Mutating a nanobody against a DUF5678 domain-containing protein

The starting design is a 125-residue nanobody that rests its framework and its CDR1 and CDR3 loops against a largely helical patch of a DUF5678 domain-containing protein. All structures here are model-generated, and every effect on binding is predicted from them rather than measured.

Target sequence: MSIQVVLDVPDEIYEQVEKLAVTTERDIADVLLETIARTFSPFPVDPNRSVMNQNVETYRELHAELVMTHLGQFVAICDGRLIDHDPDPVSLLQRVRTQYPEKVVLRRKVESVPEHQLQIRHPRIEAWK

Starting design: QVQLQESGGGTVQPGGSLKLSCSAAPELTTPDYLLGWFRQAPGQEREFVAGINWGSGDTYYADSVKGRFTISRDNAMNAVYLQMNSVKAEDTAVYYCAALKITRYYTPGDREFYWGQGTQVTVSS

Here is the predicted structure of the unmutated complex.
Amino acid sequence: MSIQVVLDVPDEIYEQVEKLAVTTERDIADVLLETIARTFSPFPVDPNRSVMNQNVETYRELHAELVMTHLGQFVAICDGRLIDHDPDPVSLLQRVRTQYPEKVVLRRKVESVPEHQLQIRHPRIEAWK
Amino acid sequence: QVQLQESGGGTVQPGGSLKLSCSAAPELTTPDYLLGWFRQAPGQEREFVAGINWGSGDTYYADSVKGRFTISRDNAMNAVYLQMNSVKAEDTAVYYCAALKITRYYTPGDREFYWGQGTQVTVSS
């Protein structure tokens, strides 16, 4: 069962939705429905992905500080903060898994620019590269 | 009051040299602070260039500038300098002086980070 609703969308909001639809090759209606469903769904989007997105934003917010203190090292970000770092990514992974086994932790190398491509380079992870 | 102020920007030929200066408030030139330079070109993310621990004098450089740029400090003048040698077209950017208080807690709410207003460096023939 579905109910139709008619909405007047402000031009500025519509333009942002249109950009996202074009960028991701989706219908405008699909973008709107996914956003609504994400907000109110009884089945939330993967919560680990949301936590990882927060960790990425924390890294970007801390980047200037991290680069002045930890350039070239690997850092672990969780719970809105830096929780550990190491020049050796294998050592970092092992400690993080031991000390924070139930947490979703961002680990990444500190480079002179923040990451601009959020694609995807999956983790090749991960310690086992 | 202005906490950090850059000067010395301008136009320089490729392969040339330019020296940037940053005048820092006295409270930022103490052993608790890292001072440094960042740069940003149009359409680019801000990039770390060089930093100096005010207390220890230890210096840090991005790979893109190692061997070409030198950061230094002058305690008496409360100043940090960036000597830019062998400049390239890709060094064209607004250069910002920055100061960061060293803290054990890396959370966005606890950091004290200060930025200058920036000085333009343009490398052109």

Residues are numbered sequentially along each chain, not by an antibody scheme. The binder's Leu34, Phe38, Phe48, Leu100 and Phe113 gather around target Met68, while its CDR3 covers target Leu62, Glu65 and Thr69. In the framework, Glu45 forms a salt bridge with target Arg60, and Phe48 shares a backbone hydrogen bond with target Ser112. Each mutant is made from, and compared with, the best design so far, called the parent.

1. Would the Leu35→Phe/Lys101→Arg mutant be preferred over the parent for engaging the target? Prediction: Yes, it binds far better. Position 35 in CDR1 only grazes target Met68, before and after, and neither basic side chain at 101 in CDR3 keeps a target contact. Elsewhere, binder Arg111 loses its contacts with target Glu61 and Leu62. The contacts do not explain the gain, and neither mutation can be credited alone. Both are carried forward in the new parent.

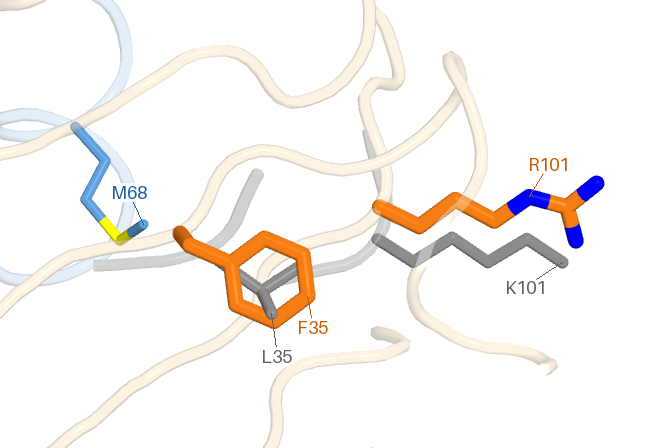
Leu35→Phe/Lys101→Arg is shown with target Met68, with old side chains in gray, new ones in orange and the target in blue. Dashes in these pictures mark polar contacts in a single prediction; the description keeps to bonds found in a majority of the models.

2. What would you expect if Phe113→Lys were applied to the parent? Prediction: Expect roughly unchanged binding. The CDR3 phenylalanine lies against target Ala64, Glu65 and Met68, whereas lysine reaches only Glu65 and forms a salt bridge with it. The charge pair may offset the lost nonpolar contact, or the ring may contribute little. The parent stays.

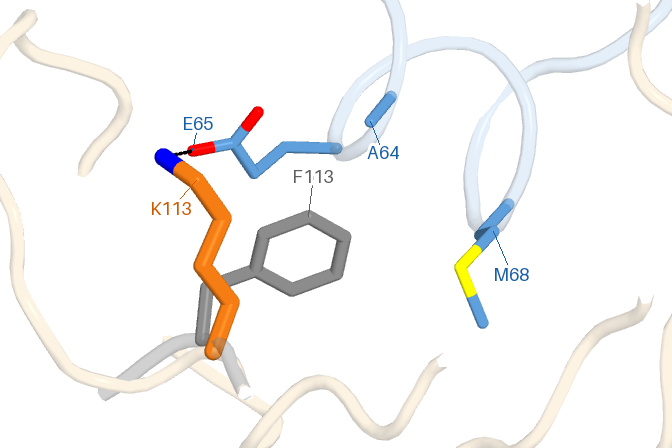
Phe113→Lys is shown with target Ala64, Glu65 and Met68.

3. Does the Ala98→Glu/Pro108→Phe mutant hold the target more tightly in the model? Prediction: Seemingly not; its grip loosens greatly. In the parent's CDR3, Ala98 brushes target Met68 and Pro108 rests on target Glu61 and Leu62. The mutant cannot be placed reliably. A charge beside the methionine could be costly, as could replacing a compact, rigid proline with a bulky aromatic.

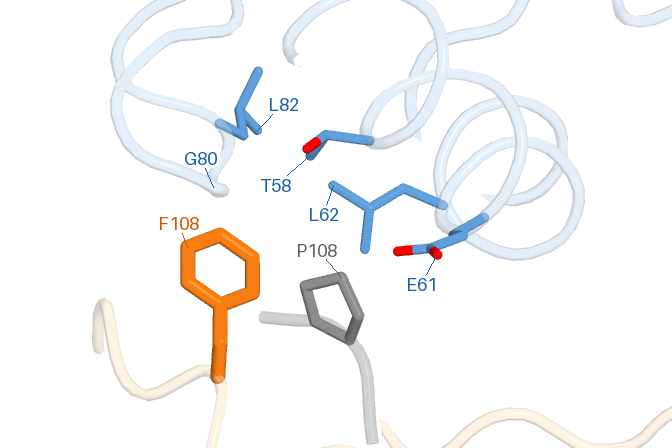
Pro108→Phe is laid onto the parent's pose, with target Thr58, Glu61, Leu62, Gly80 and Leu82.

4. Does Arg111→Pro give better predicted affinity than the parent has? Prediction: No, much poorer affinity. The parent's Arg111, in CDR3, lies against target Glu65 and forms a salt bridge with it. Proline removes the charge and constrains the backbone, which might distort the loop, but there is no dependable pose to confirm this.

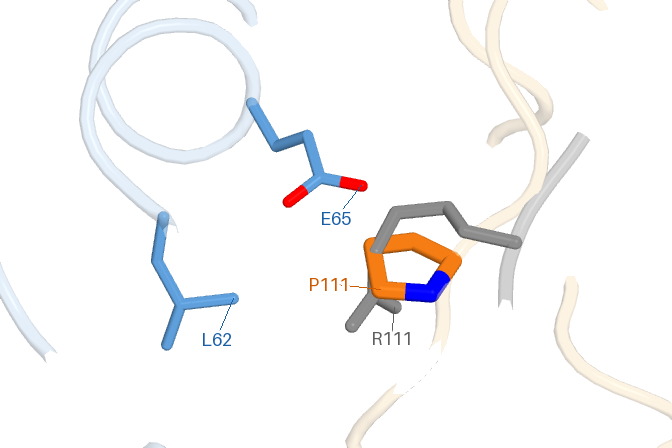
Arg111→Pro is laid onto the parent's pose, with target Leu62 and Glu65.

5. Would Tyr106→Phe/Phe113→Trp be preferred over the parent? Prediction: No, the parent binds far better. Tyr106 in CDR3 touches target Leu62, Glu65, Leu66, Thr69, His70 and Leu82, and hydrogen-bonds to Thr69. Phenylalanine lacks its hydroxyl, while tryptophan at 113 adds bulk next to the target helix. Either might be responsible, and the mutant's placement is uncertain.

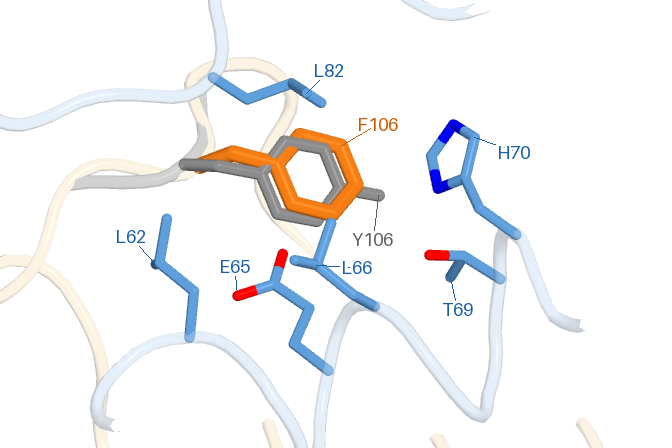
Tyr106→Phe is shown with target Leu62, Glu65, Leu66, Thr69, His70 and Leu82.

6. What would you expect from Leu100→Asn/Phe113→Trp? Prediction: Expect much weaker binding, most likely. Both original CDR3 residues lean on target Glu65 and Met68, and the mutant finds no convincing pose. Polar asparagine may suit the methionine poorly. Tryptophan at 113 now appears in two large losses, which hints at crowding, although neither mutant isolates it.

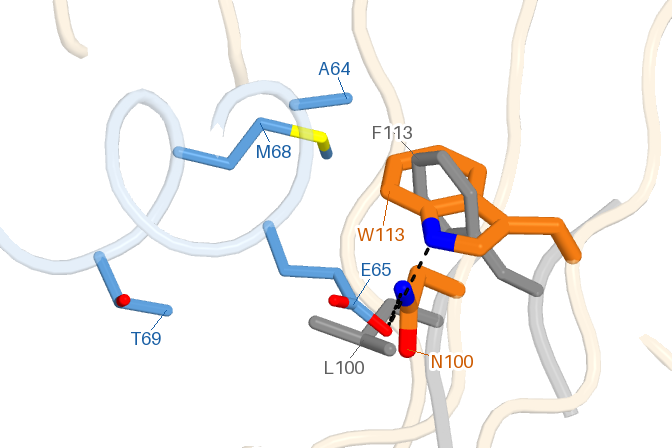
Leu100→Asn/Phe113→Trp is shown with target Ala64, Glu65, Met68 and Thr69.

7. Is the Ala98→Ile/Tyr106→Thr mutant expected to hold the target more tightly? Prediction: Seemingly not; its grip stays similar. Threonine gives up the tyrosine's broad contact, and binder Phe113 leaves target Met68. However, Ile98 now presses on that methionine, binder Pro108 reaches target Leu82, and the backbone of binder Gly109 hydrogen-bonds to target Glu65. These gains plausibly balance the losses, so the tyrosine seems replaceable in some settings. The parent stays.

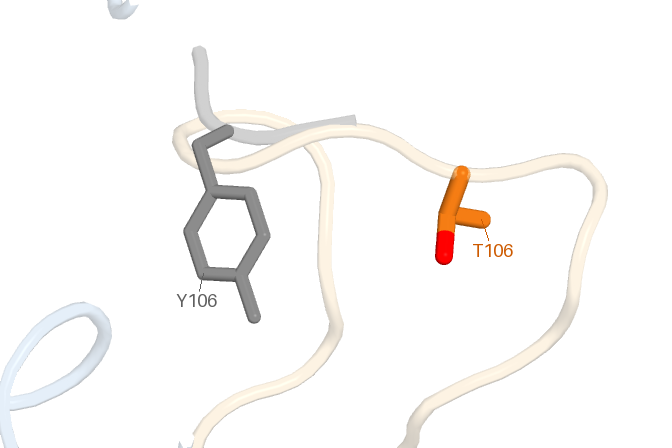
Tyr106→Thr is shown with the parent laid onto the mutant's pose and no target residue close enough to draw.

8. Does Thr107→Val/Phe113→Tyr improve on the parent's computed affinity? Prediction: No, poorer affinity. Position 107 in CDR3 skims target Leu62, Gly80 and Arg81 with either side chain. Tyr113 keeps target Ala64 but loses Glu65 and Met68, and binder Tyr106 no longer rests against target Thr69. The added hydroxyl may shift the ring unfavorably, though the valine could also contribute.

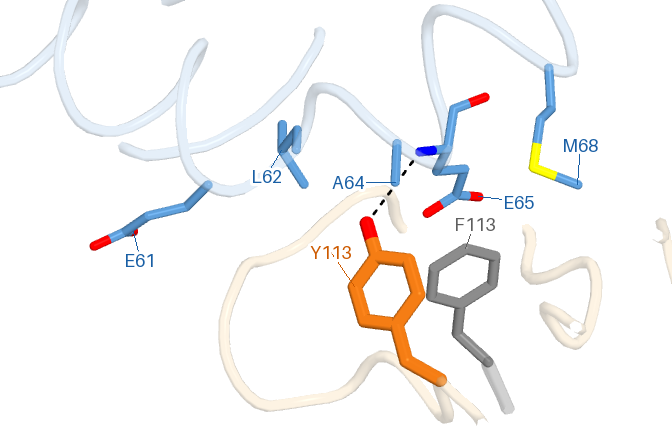
Phe113→Tyr is shown with target Glu61, Leu62, Ala64, Glu65 and Met68.

9. Would Gly36→Asn/Tyr106→Leu be favored over the parent? Prediction: No, the parent binds much better. Gly36 in CDR1 sits just within reach of target Met68, where a polar side chain may not fit. Leucine at 106 lacks both the ring and the hydroxyl of the tyrosine that meets target Thr69. With two mutations and no trustworthy pose, the cause remains open.

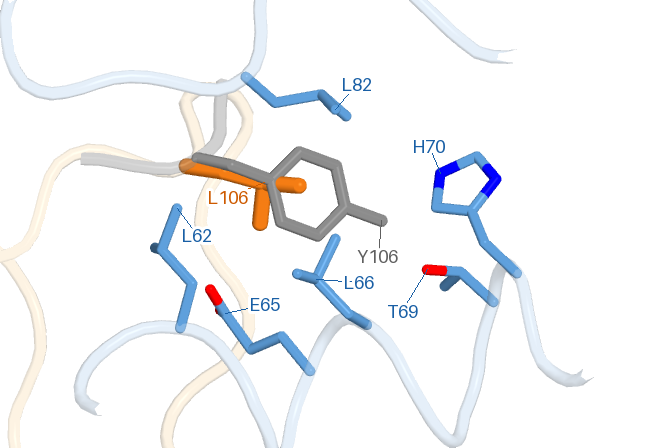
Tyr106→Leu is shown with target Leu62, Glu65, Leu66, Thr69, His70 and Leu82.

10. What would you expect if Tyr106→Glu/Arg111→Leu were applied? Prediction: Expect far weaker binding, probably. Both parent residues touch target Glu65. The mutations remove the salt bridge to it and introduce a negative charge nearby, so repulsion is a reasonable guess, although the model cannot settle how this mutant sits.

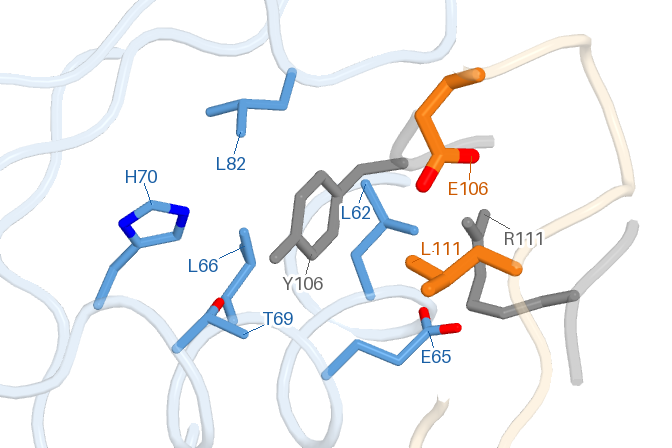
Tyr106→Glu/Arg111→Leu is laid onto the parent's pose, with target Leu62, Glu65, Leu66, Thr69, His70 and Leu82.

11. Does the Arg111→Asn mutant hold on more tightly in the model? Prediction: Seemingly not; its grip loosens sharply. Short, neutral asparagine cannot reproduce the salt bridge to target Glu65, and no reliable pose emerges. As with proline, one mutation here is enough to undermine this parent, whether through lost charge or altered loop shape.

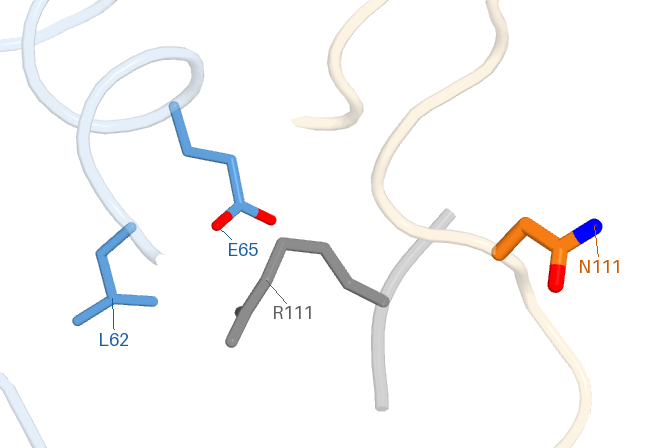
Arg111→Asn is laid onto the parent's pose, with target Leu62 and Glu65.

12. Does Leu100→Glu give better predicted affinity than the parent has? Prediction: No, far poorer affinity. Leucine lies against target Glu65 and Met68. With glutamate the binder adopts a different pose, in which the new side chain touches target Ser41 and Phe43 and hydrogen-bonds to the serine. An acid is probably unwelcome between another acid and a nonpolar methionine.

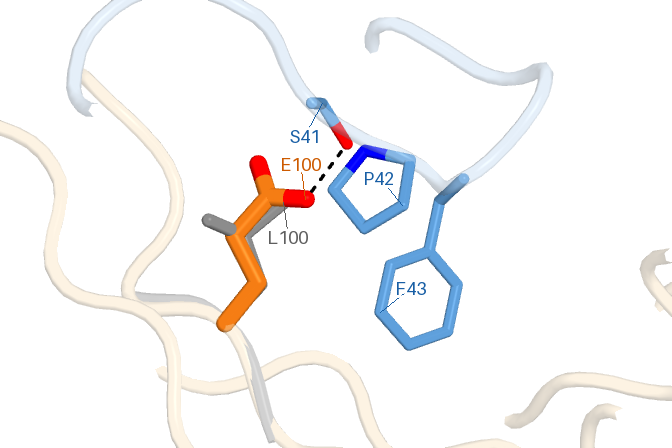
Leu100→Glu is shown with the parent laid onto the mutant's pose, beside target Ser41, Pro42 and Phe43.

13. Would Leu34→Pro/Thr107→Leu be preferred for engaging the target? Prediction: No, the parent binds far better. Leu34 in CDR1 helps cover target Met68, whereas Thr107 has only glancing contacts. Proline could strip that cover and disturb the backbone, but the mutant's pose is unresolved and the new leucine may share the blame.

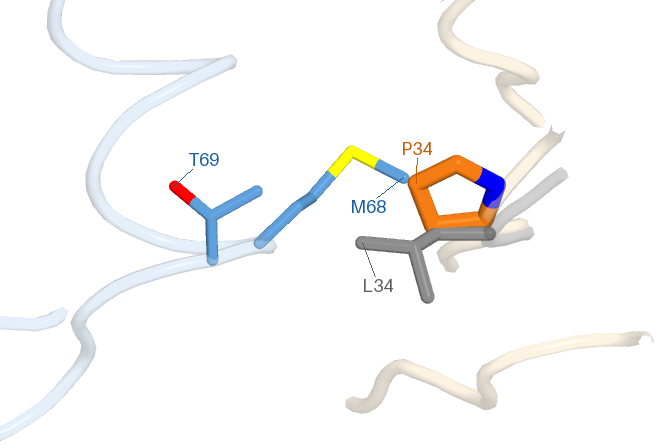
Leu34→Pro is shown with target Met68 and Thr69.

14. What would you expect from Phe113→Leu? Prediction: Expect stronger binding, probably. Leucine keeps the contact with target Glu65 and gives up Ala64 and Met68, so the contacts alone do not explain the gain. A smaller nonpolar residue may let CDR3 settle more comfortably, which would fit the tolerance of flexible lysine and the losses in mutants with larger rings. This mutant becomes the parent.

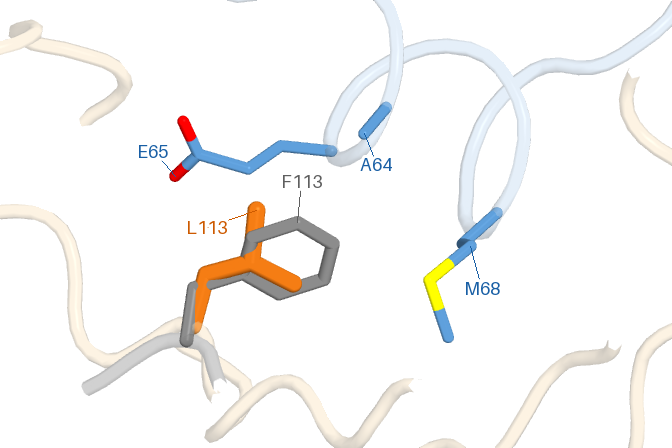
Phe113→Leu is shown with target Ala64, Glu65 and Met68.

15. Is the Arg111→Ser/Glu112→Lys mutant expected to hold the target more tightly? Prediction: Seemingly yes. Serine only grazes target Glu65, giving up arginine's salt bridge and its hydrogen bond to the backbone of target Glu61. Neighboring position 112 has no lasting target contact in either form. Other CDR3 contacts shift: Ile102 gains target Thr69, Pro108 gains target Leu66 and Leu82, and Tyr106 stops packing against target Leu62 and Glu65. Repacking may outweigh the lost salt bridge, or Lys112 may preserve a helpful positive charge in the loop. The two mutations cannot be separated, and both are kept.

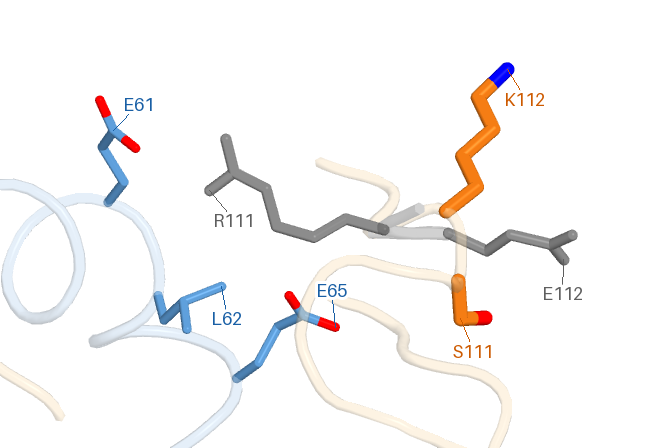
Arg111→Ser/Glu112→Lys is shown with target Glu61, Leu62 and Glu65.

The best design overall carries Leu35→Phe/Lys101→Arg/Arg111→Ser/Glu112→Lys/Phe113→Leu. It is predicted to bind far better than the starting design, and its interface is modelled with confidence.

Final design: QVQLQESGGGTVQPGGSLKLSCSAAPELTTPDYLFGWFRQAPGQEREFVAGINWGSGDTYYADSVKGRFTISRDNAMNAVYLQMNSVKAEDTAVYYCAALRITRYYTPGDSKLYWGQGTQVTVSS

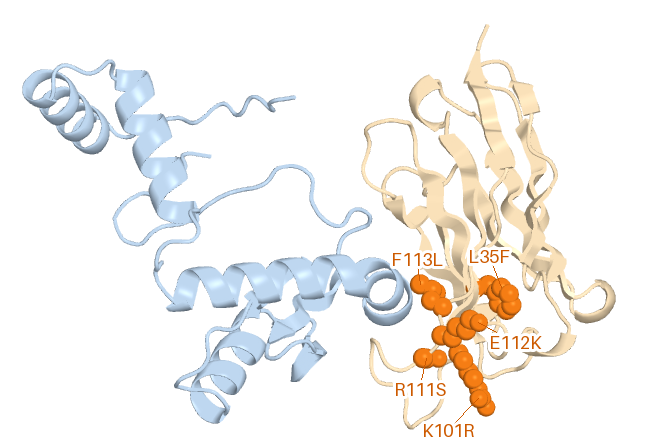
The final complex is shown with the target in pale blue, the binder in pale orange and the side chains that differ from the start as orange spheres.

The predictions favor a binder that surrounds target Ala64, Val67 and Met68 with nonpolar side chains, here Leu34, Phe38, Phe48, Leu100 and Trp115. The framework also retains the salt bridge from Glu45 to target Arg60 and the backbone bond from Phe48 to target Ser112, although no mutant tests the framework contacts. In CDR3, Pro108 fits against target Leu62, Leu66 and Leu82, Ile102 and Tyr106 cover target Thr69, and Tyr106 and the Gly109 backbone hydrogen-bond to target Glu65. Leucine is favored at binder position 113, as are the pairs Phe35 with Arg101 and Ser111 with Lys112, despite their sparse direct contact.

On the binder, the predictions argue most clearly against glutamate at 100 and proline or asparagine at 111. More tentatively, because the evidence comes from paired mutations, they discourage larger aromatics at 113, proline at 34, phenylalanine at 108, polar side chains around target Met68 and added negative charge near target Glu65.